# Side-chain changes in a minibinder against Prefoldin subunit 5

The target is Prefoldin subunit 5.

Target sequence: MAQSINITELNLPQLEMLKNQLDQEVEFLSTSIAQLKVVQTKYVEAKDCLNVLNKSNEGKELLVPLTSSMYVPGKLHDVEHVLIDVGTGYYVEKTAEDAKDFFKRKIDFLTKQMEKIQPALQEKHAMKQAVMEMMGQKIQQLTALGAAQATAKA

Starting binder sequence: PHDPDRPLRLVQLADGRVRVELGPGWVVVDEEPRPNRLRLTIRRRDRPPPYITVIFEVDPDGRVRIIIVV

The two are predicted to dock like this:
Amino acid sequence: MAQSINITELNLPQLEMLKNQLDQEVEFLSTSIAQLKVVQTKYVEAKDCLNVLNKSNEGKELLVPLTSSMYVPGKLHDVEHVLIDVGTGYYVEKTAEDAKDFFKRKIDFLTKQMEKIQPALQEKHAMKQAVMEMMGQKIQQLTALGAAQATAKA
Amino acid sequence: PHDPDRPLRLVQLADGRVRVELGPGWVVVDEEPRPNRLRLTIRRRDRPPPYITVIFEVDPDGRVRIIIVV
Repeated sequence: MAQSINITELNLPQLEMLKNQLDQEVEFLSTSIAQLKVVQTKYVEAKDCLNVLNKSNEGKELLVPLTSSMYVPGKLHDVEHVLIDVGTGYYVEKTAEDAKDFFKRKIDFLTKQMEKIQPALQEKHAMKQAVMEMMGQKIQQLTALGAAQATAKA
Repeated sequence: PHDPDRPLRLVQLADGRVRVELGPGWVVVDEEPRPNRLRLTIRRRDRPPPYITVIFEVDPDGRVRIIIVV
């Protein structure tokens, strides 16, 4: 129980080591949130694709561009079903509504994951700031001690 | 009516048919055409991945199937 680490008890090399560890943790958490946002945006945009290809367009003849001057014609007769690769290598057939729910669940899950990481990032950032302030105090103390010793010898 | 940042939109042609176009902020990363199939991999112009892959497939009955790869 007496082994809690108090940053006021650490010397400059120990504080520098702790700062470097906290830098790495902050960078890791920040990168993790950014990666989750990127994946979440993918699901949001995939869900938006479903809105364009939904029932309101049924029966229309679609031209699919191959080049600027060449198209493949087809009819949007049965757009009730889409195939989704769910990250396993399987294609799963879903109704448009089930696919929207699938993407919504993924979006909500990623929101919750980011909400869990954000407080940890804020905590590590605050710890890093406290360590940097203590390092500044100890550097100032050593500088003042050196100046006092030089003055006393003069 | 349509958000210009959406990846896909339908544009009606003068003959009454429709065409799929990318939103203005989107670019094609990869394109694999076949006689009855087009595979498009797209991304936002000014953002790093992720990519979205959409496959348009015309079956023997002349119907379009849409496959979304996430």

Every structure described here, and every gain, loss or neutral result, is computed rather than measured.

## The binder's fifth and sixth strands

The first variant, F56→I in the binder's fifth strand, is a poorer predicted binder than the starting design. The phenylalanine rests against target V64, whereas with isoleucine the binder cannot be placed reliably on the target. Both side chains are hydrophobic, so the ring's size or shape probably matters. The starting design remains the template, the best design so far, on which each variant is built and against which it is judged.

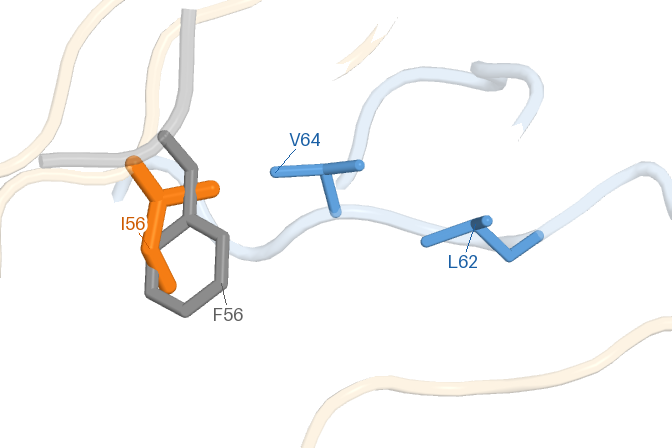
F56→I beside target L62 and V64, with the old side chain in gray, the new one in orange and target residues in blue. The close-ups each come from a single predicted structure, whose polar contacts are dashed; the text follows the consensus of the predictions, so the two can differ.

I67→V/V70→S, in the sixth strand and at the C terminus, is expected to make little difference. The shorter side chain at binder position 67 keeps target L83 but loses Y91. Serine at 70 gives up target Y43, while retaining F103 and a backbone hydrogen bond to K42. Contacts elsewhere come and go, including a new hydrogen bond from binder E31 to target S68. Neither change is kept.

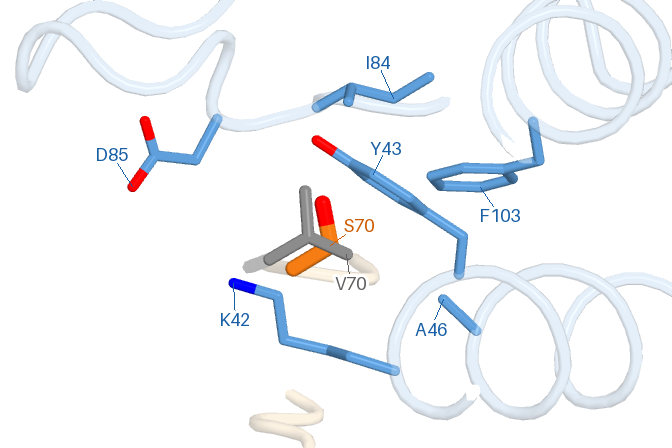
V70→S among target K42, Y43, A46, I84, D85 and F103.

I68→N, also in the sixth strand, is predicted to leave stability about the same. Isoleucine touches target A46 and L50, and its backbone pairs with L83 and D85. Asparagine keeps the L83 pairing, meets target C49 and V82, and hydrogen-bonds to the backbone of A46. That bond may offset the cost of putting an amide in hydrophobic surroundings. The template retains isoleucine.

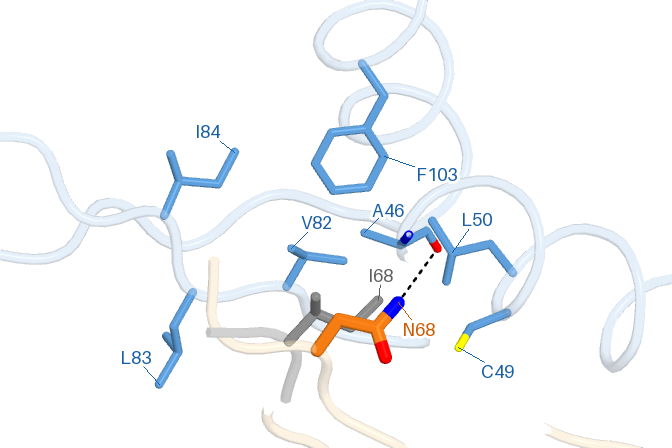
I68→N with target A46, C49, L50, V82, L83, I84 and F103.

Back in the fifth strand, F56→V is expected to hurt and is set aside. The ring that meets target V64 is gone, and no dependable binding arrangement emerges. Valine, like isoleucine, branches close to the backbone and presumably lacks the reach of phenylalanine.

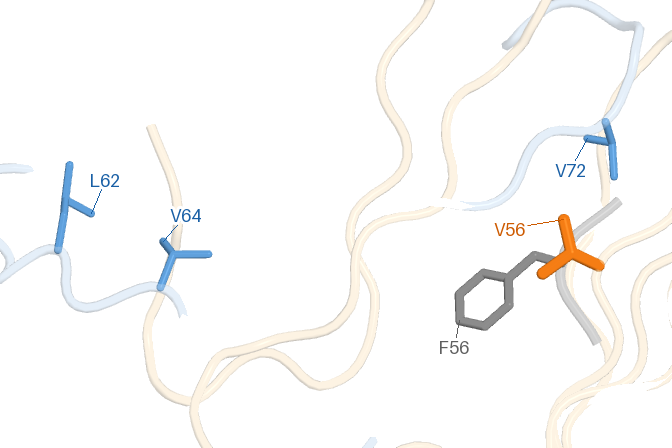
F56→V near target L62, V64 and V72.

## The earlier strands and the loops

L38→F/P50→L, in the fourth strand and the loop after it, is neither a better nor a poorer predicted binder. Binder L38 contacts target V64, P65 and L66, but phenylalanine holds only P65. Leucine at 50 adds target T41 to the proline's helical partners, V38 and K42. A loss and a gain may cancel, though the pair cannot show this, and neither is carried forward.

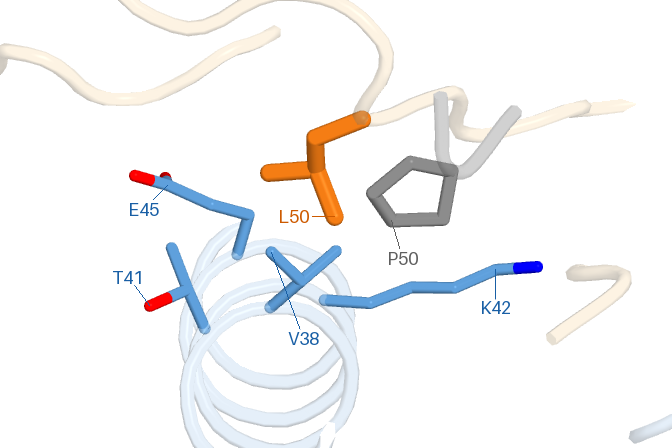
P50→L beside target V38, T41, K42 and E45.

In the second strand, V18→Y is expected to be neutral and is not adopted. Tyrosine loses the valine's contact with target L62 but stays against K60 and preserves the backbone hydrogen bonds to E61 and L63. Strand pairing uses main-chain atoms, which may explain why a much larger side chain is tolerated.

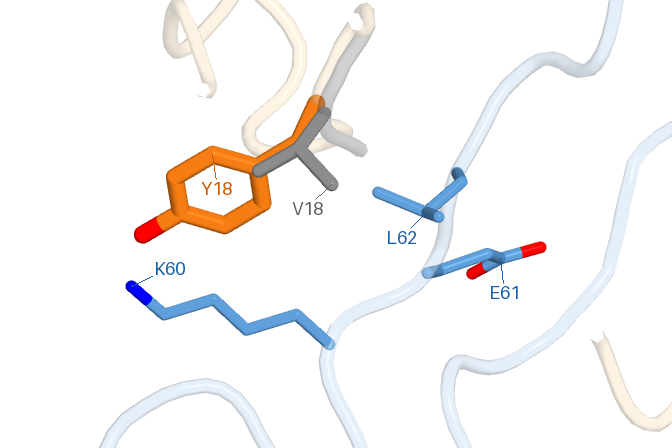
V18→Y alongside target K60, E61 and L62.

Predicted binding also holds steady with R6→K, in the binder's N-terminal loop. Arginine only grazes target D48 and N51, while lysine sits more closely against them. Both offer a positive charge near the aspartate, so they may do much the same job. The template keeps R6.

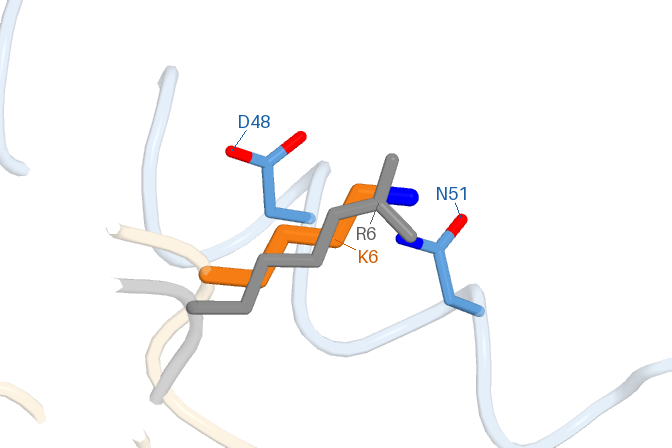
R6→K next to target D48 and N51.

L10→S, in the first strand, is predicted to destabilize the complex severely and is dropped. Leucine lies against target V52 and N57, and the serine variant has no well-defined position on the target. A small hydroxyl-bearing side chain probably cannot replace the nonpolar surface that leucine offers the target valine.

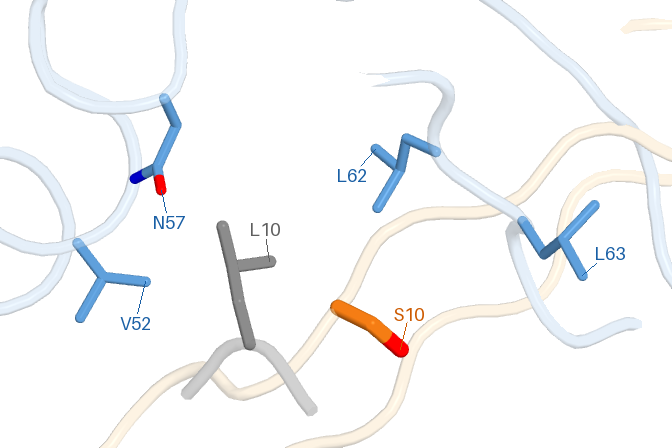
L10→S laid onto the template's pose, with target V52, N57, L62 and L63.

P7→K, in the N-terminal loop, is expected neither to help nor to hurt. Proline touches target E45 and C49, whereas lysine finds no lasting partner. The binder shifts, bringing its W26 against target C49 and breaking the backbone hydrogen bond from its V70 to target K42. The proline's contacts appear replaceable, but the template stays as it is.

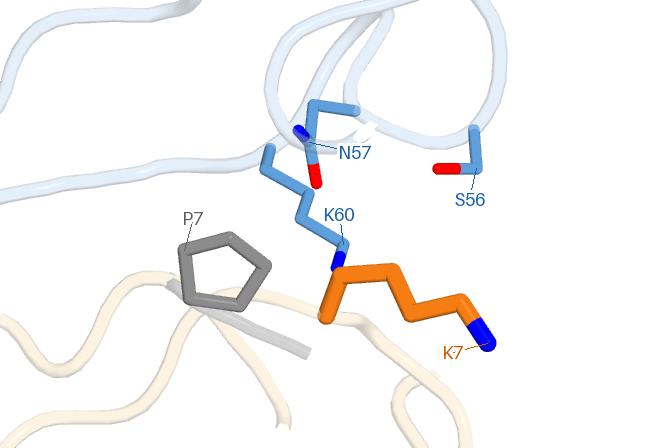
P7→K with the old binder laid onto the new pose, showing target S56, N57 and K60.

R17→Y/I68→S, spanning the second and sixth strands, gives a poorer predicted binder. In the template, R17 lies along target E61 and L63, and I68 meets target A46 and L50. The variant's placement is too uncertain to assign new contacts. Losing a positive charge near the glutamate or losing bulk at 68 could be responsible, and both changes are discarded.

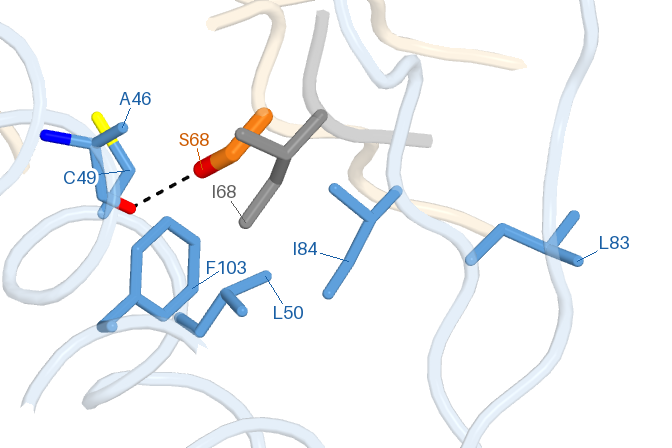
I68→S among target A46, C49, L50, L83, I84 and F103.

## The target helix and the strands beside it

Y51→R, in the loop before the binder's fifth strand, is predicted to stabilize the complex. Both residues merely brush target K42, so direct contacts do not explain the gain. Elsewhere, binder V54 picks up target C49 and binder I66 picks up target V82, while binder L8, L38 and F56 lose target C49, L66 and V64, respectively. This variant becomes the template.

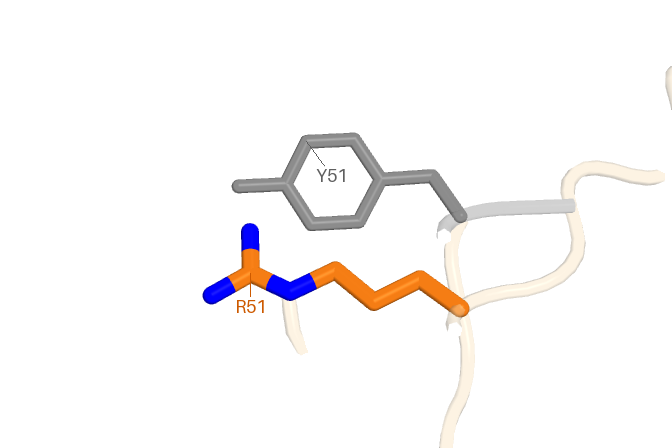
Y51→R, with no target residue near enough to draw.

Made on this new template, F56→I is expected to hurt again. The phenylalanine now contacts target L62, and isoleucine meets target V64 instead. Contacts near the binder's N terminus also rearrange, and its L8 loses a backbone hydrogen bond to target N51. The result supports the idea that smaller branched residues cannot fill the ring's place, and F56 stays.

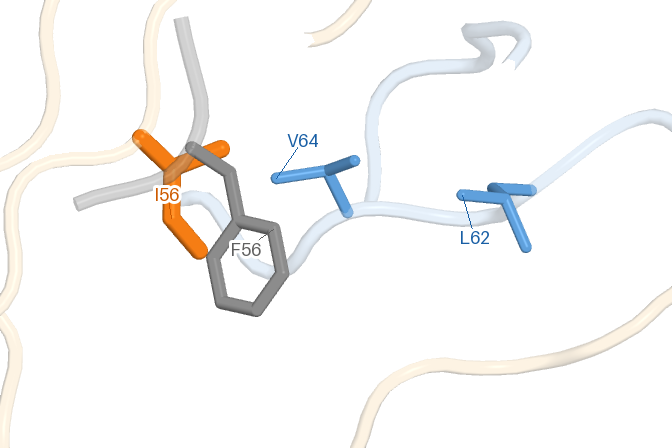
F56→I in the R51 template, with target L62 and V64.

L10→A/R19→I, in the first and second strands, is a far poorer predicted binder and is not kept. Binder L10 touches target N57 in this template, while R19 only skims target L62. With both replaced, no trustworthy arrangement is found. Given the earlier serine result, shortening L10 is a plausible cause, but the change at 19 may contribute.

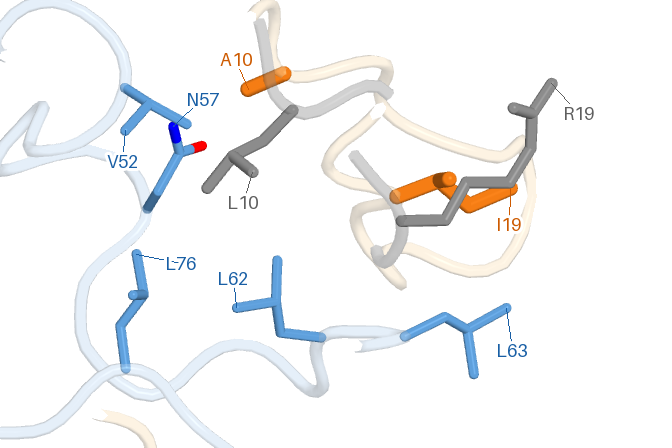
L10→A/R19→I with target V52, N57, L62, L63 and L76.

I52→V, in the fifth strand, is expected to help. Isoleucine sits against K42 and E45 of the target helix, while valine, one carbon smaller, contacts E45 and A46. Binder F56 also reaches target V52, binder I68 reaches target A46, and binder N36 pairs its backbone with target P65, although the bond from binder L8 to target N51 is lost. Less bulk may let the sheet settle more comfortably against the helix. The change joins R51 in the template.

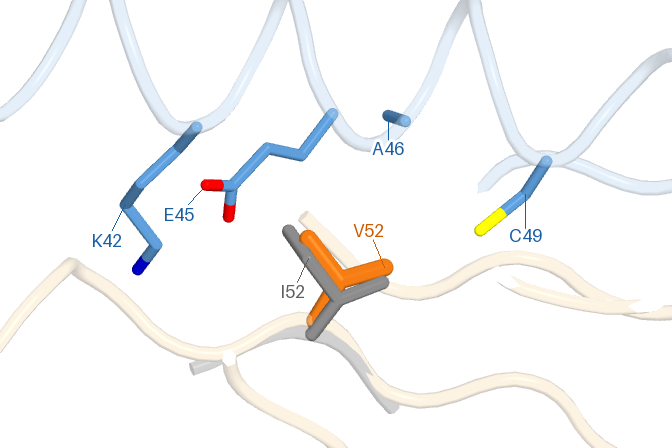
I52→V facing target K42, E45, A46 and C49.

P49→R/I66→M, in the loop before the fifth strand and in the sixth strand, is predicted to stabilize the complex further. Arginine reaches target V38, where proline has no consistent partner. Methionine keeps the isoleucine's contacts with target L53 and V82 and its backbone pairing with L83, and adds target C49 and V52. Its long, flexible side chain seems suited to this hydrophobic patch. Binder R47 also gains a salt bridge to target E45. Both changes enter the template, with their separate contributions unresolved.

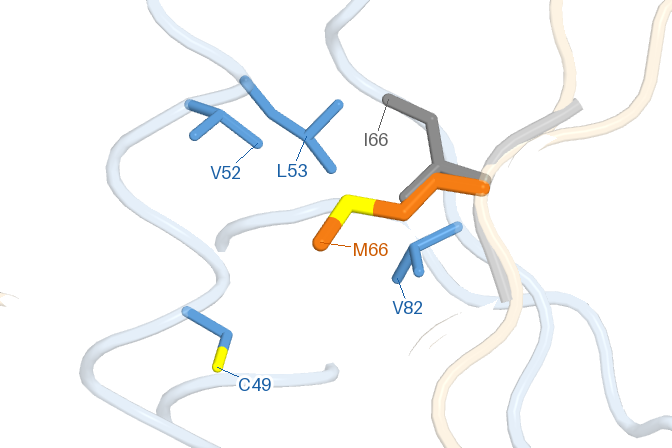
I66→M among target C49, V52, L53 and V82.

Reversing the loop charge with R49→E leaves predicted binding essentially unchanged. Glutamate hardly reaches target V38, which the arginine lies against. Neither that contact nor a positive charge at 49 appears essential. This points toward M66 as the source of the previous gain, although removing the proline could also matter. The template retains R49.

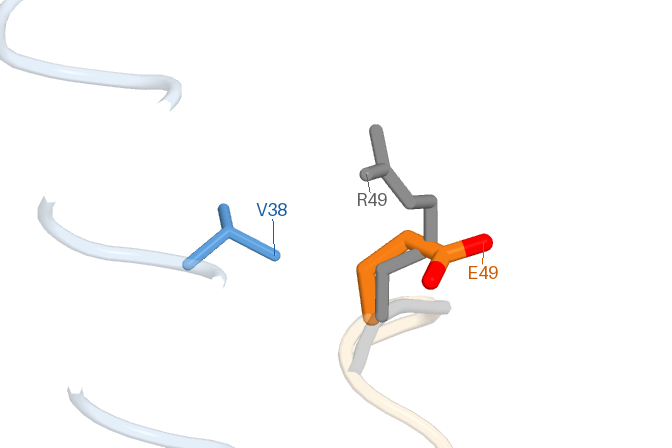
R49→E near target V38.

## The binder's C terminus and its second and third strands

At the binder's last residue, V70→W is expected to hurt greatly. Valine nestles among target Y43, I84, V86 and F103. Tryptophan keeps Y43, V86 and the backbone pairing with target D85, but loses I84 and F103. Since serine is tolerated here in an earlier paired change, excess bulk is the likely problem. Valine stays.

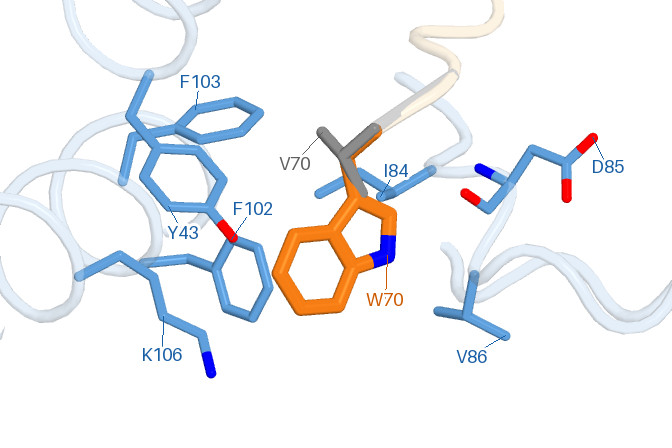
V70→W with target Y43, I84, D85, V86, F102, F103 and K106.

V20→F/W26→R, in the second and third strands, is predicted to destabilize the complex strongly. Binder position 20 trades target L62 for V52, and arginine forms a salt bridge with target E45 in place of the tryptophan's contact. Meanwhile, binder R47 loses its own bridge to E45, and binder F56 loses target V52. The new side chains may be displacing existing interactions, though neither can be blamed alone. Both are left out.

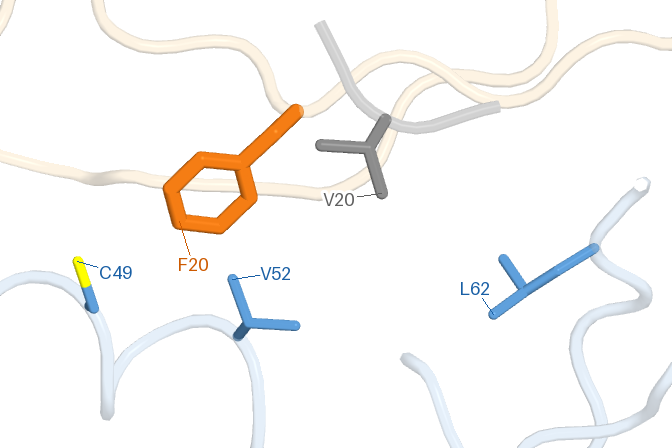
V20→F beside target C49, V52 and L62.

## The interface as a whole

The best design carries P49→R/Y51→R/I52→V/I66→M and is a far better predicted binder than the starting design, with a confidently modelled interface.

Final binder sequence: PHDPDRPLRLVQLADGRVRVELGPGWVVVDEEPRPNRLRLTIRRRDRPRPRVTVIFEVDPDGRVRMIIVV

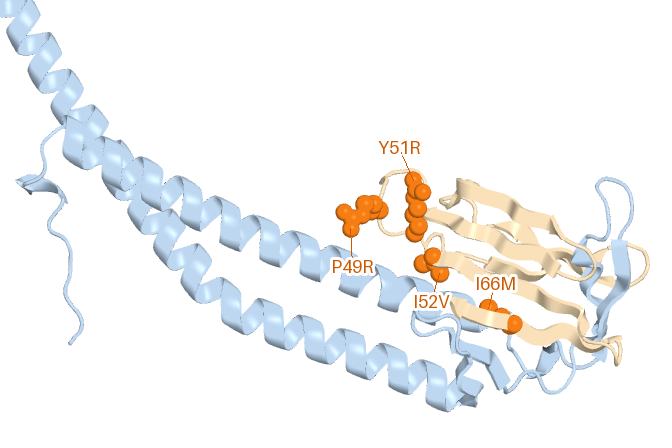
The final complex, with the target in pale blue, the binder in pale orange and side chains that differ from the start as orange spheres.

The predictions favor a binder that pairs with the target's strands and fills the space between them with well-fitted hydrophobic side chains. Backbone hydrogen bonds link binder V18 to target E61 and L63, binder G62 and V64 to target K75, and binder M66, I68 and V70 to the target strand containing L83 and D85.

Within that frame, they favor leucine at binder position 10, against target V52 and N57, and phenylalanine at 56, against target V52 and L62. Valine is preferred to isoleucine at binder position 52, facing the helix, and a compact residue suits 70. Methionine at 66 is favored as part of a paired change, and arginine at 51 is favored for reasons the contacts leave unclear. Binder positions 6, 7, 18, 49 and 68 each tolerate at least one alternative.

The predictions argue against shrinking L10 or F56, putting tryptophan at 70, and making the pairs R17→Y/I68→S or V20→F/W26→R. A larger side chain or a new salt bridge is best judged together with the contacts it may displace.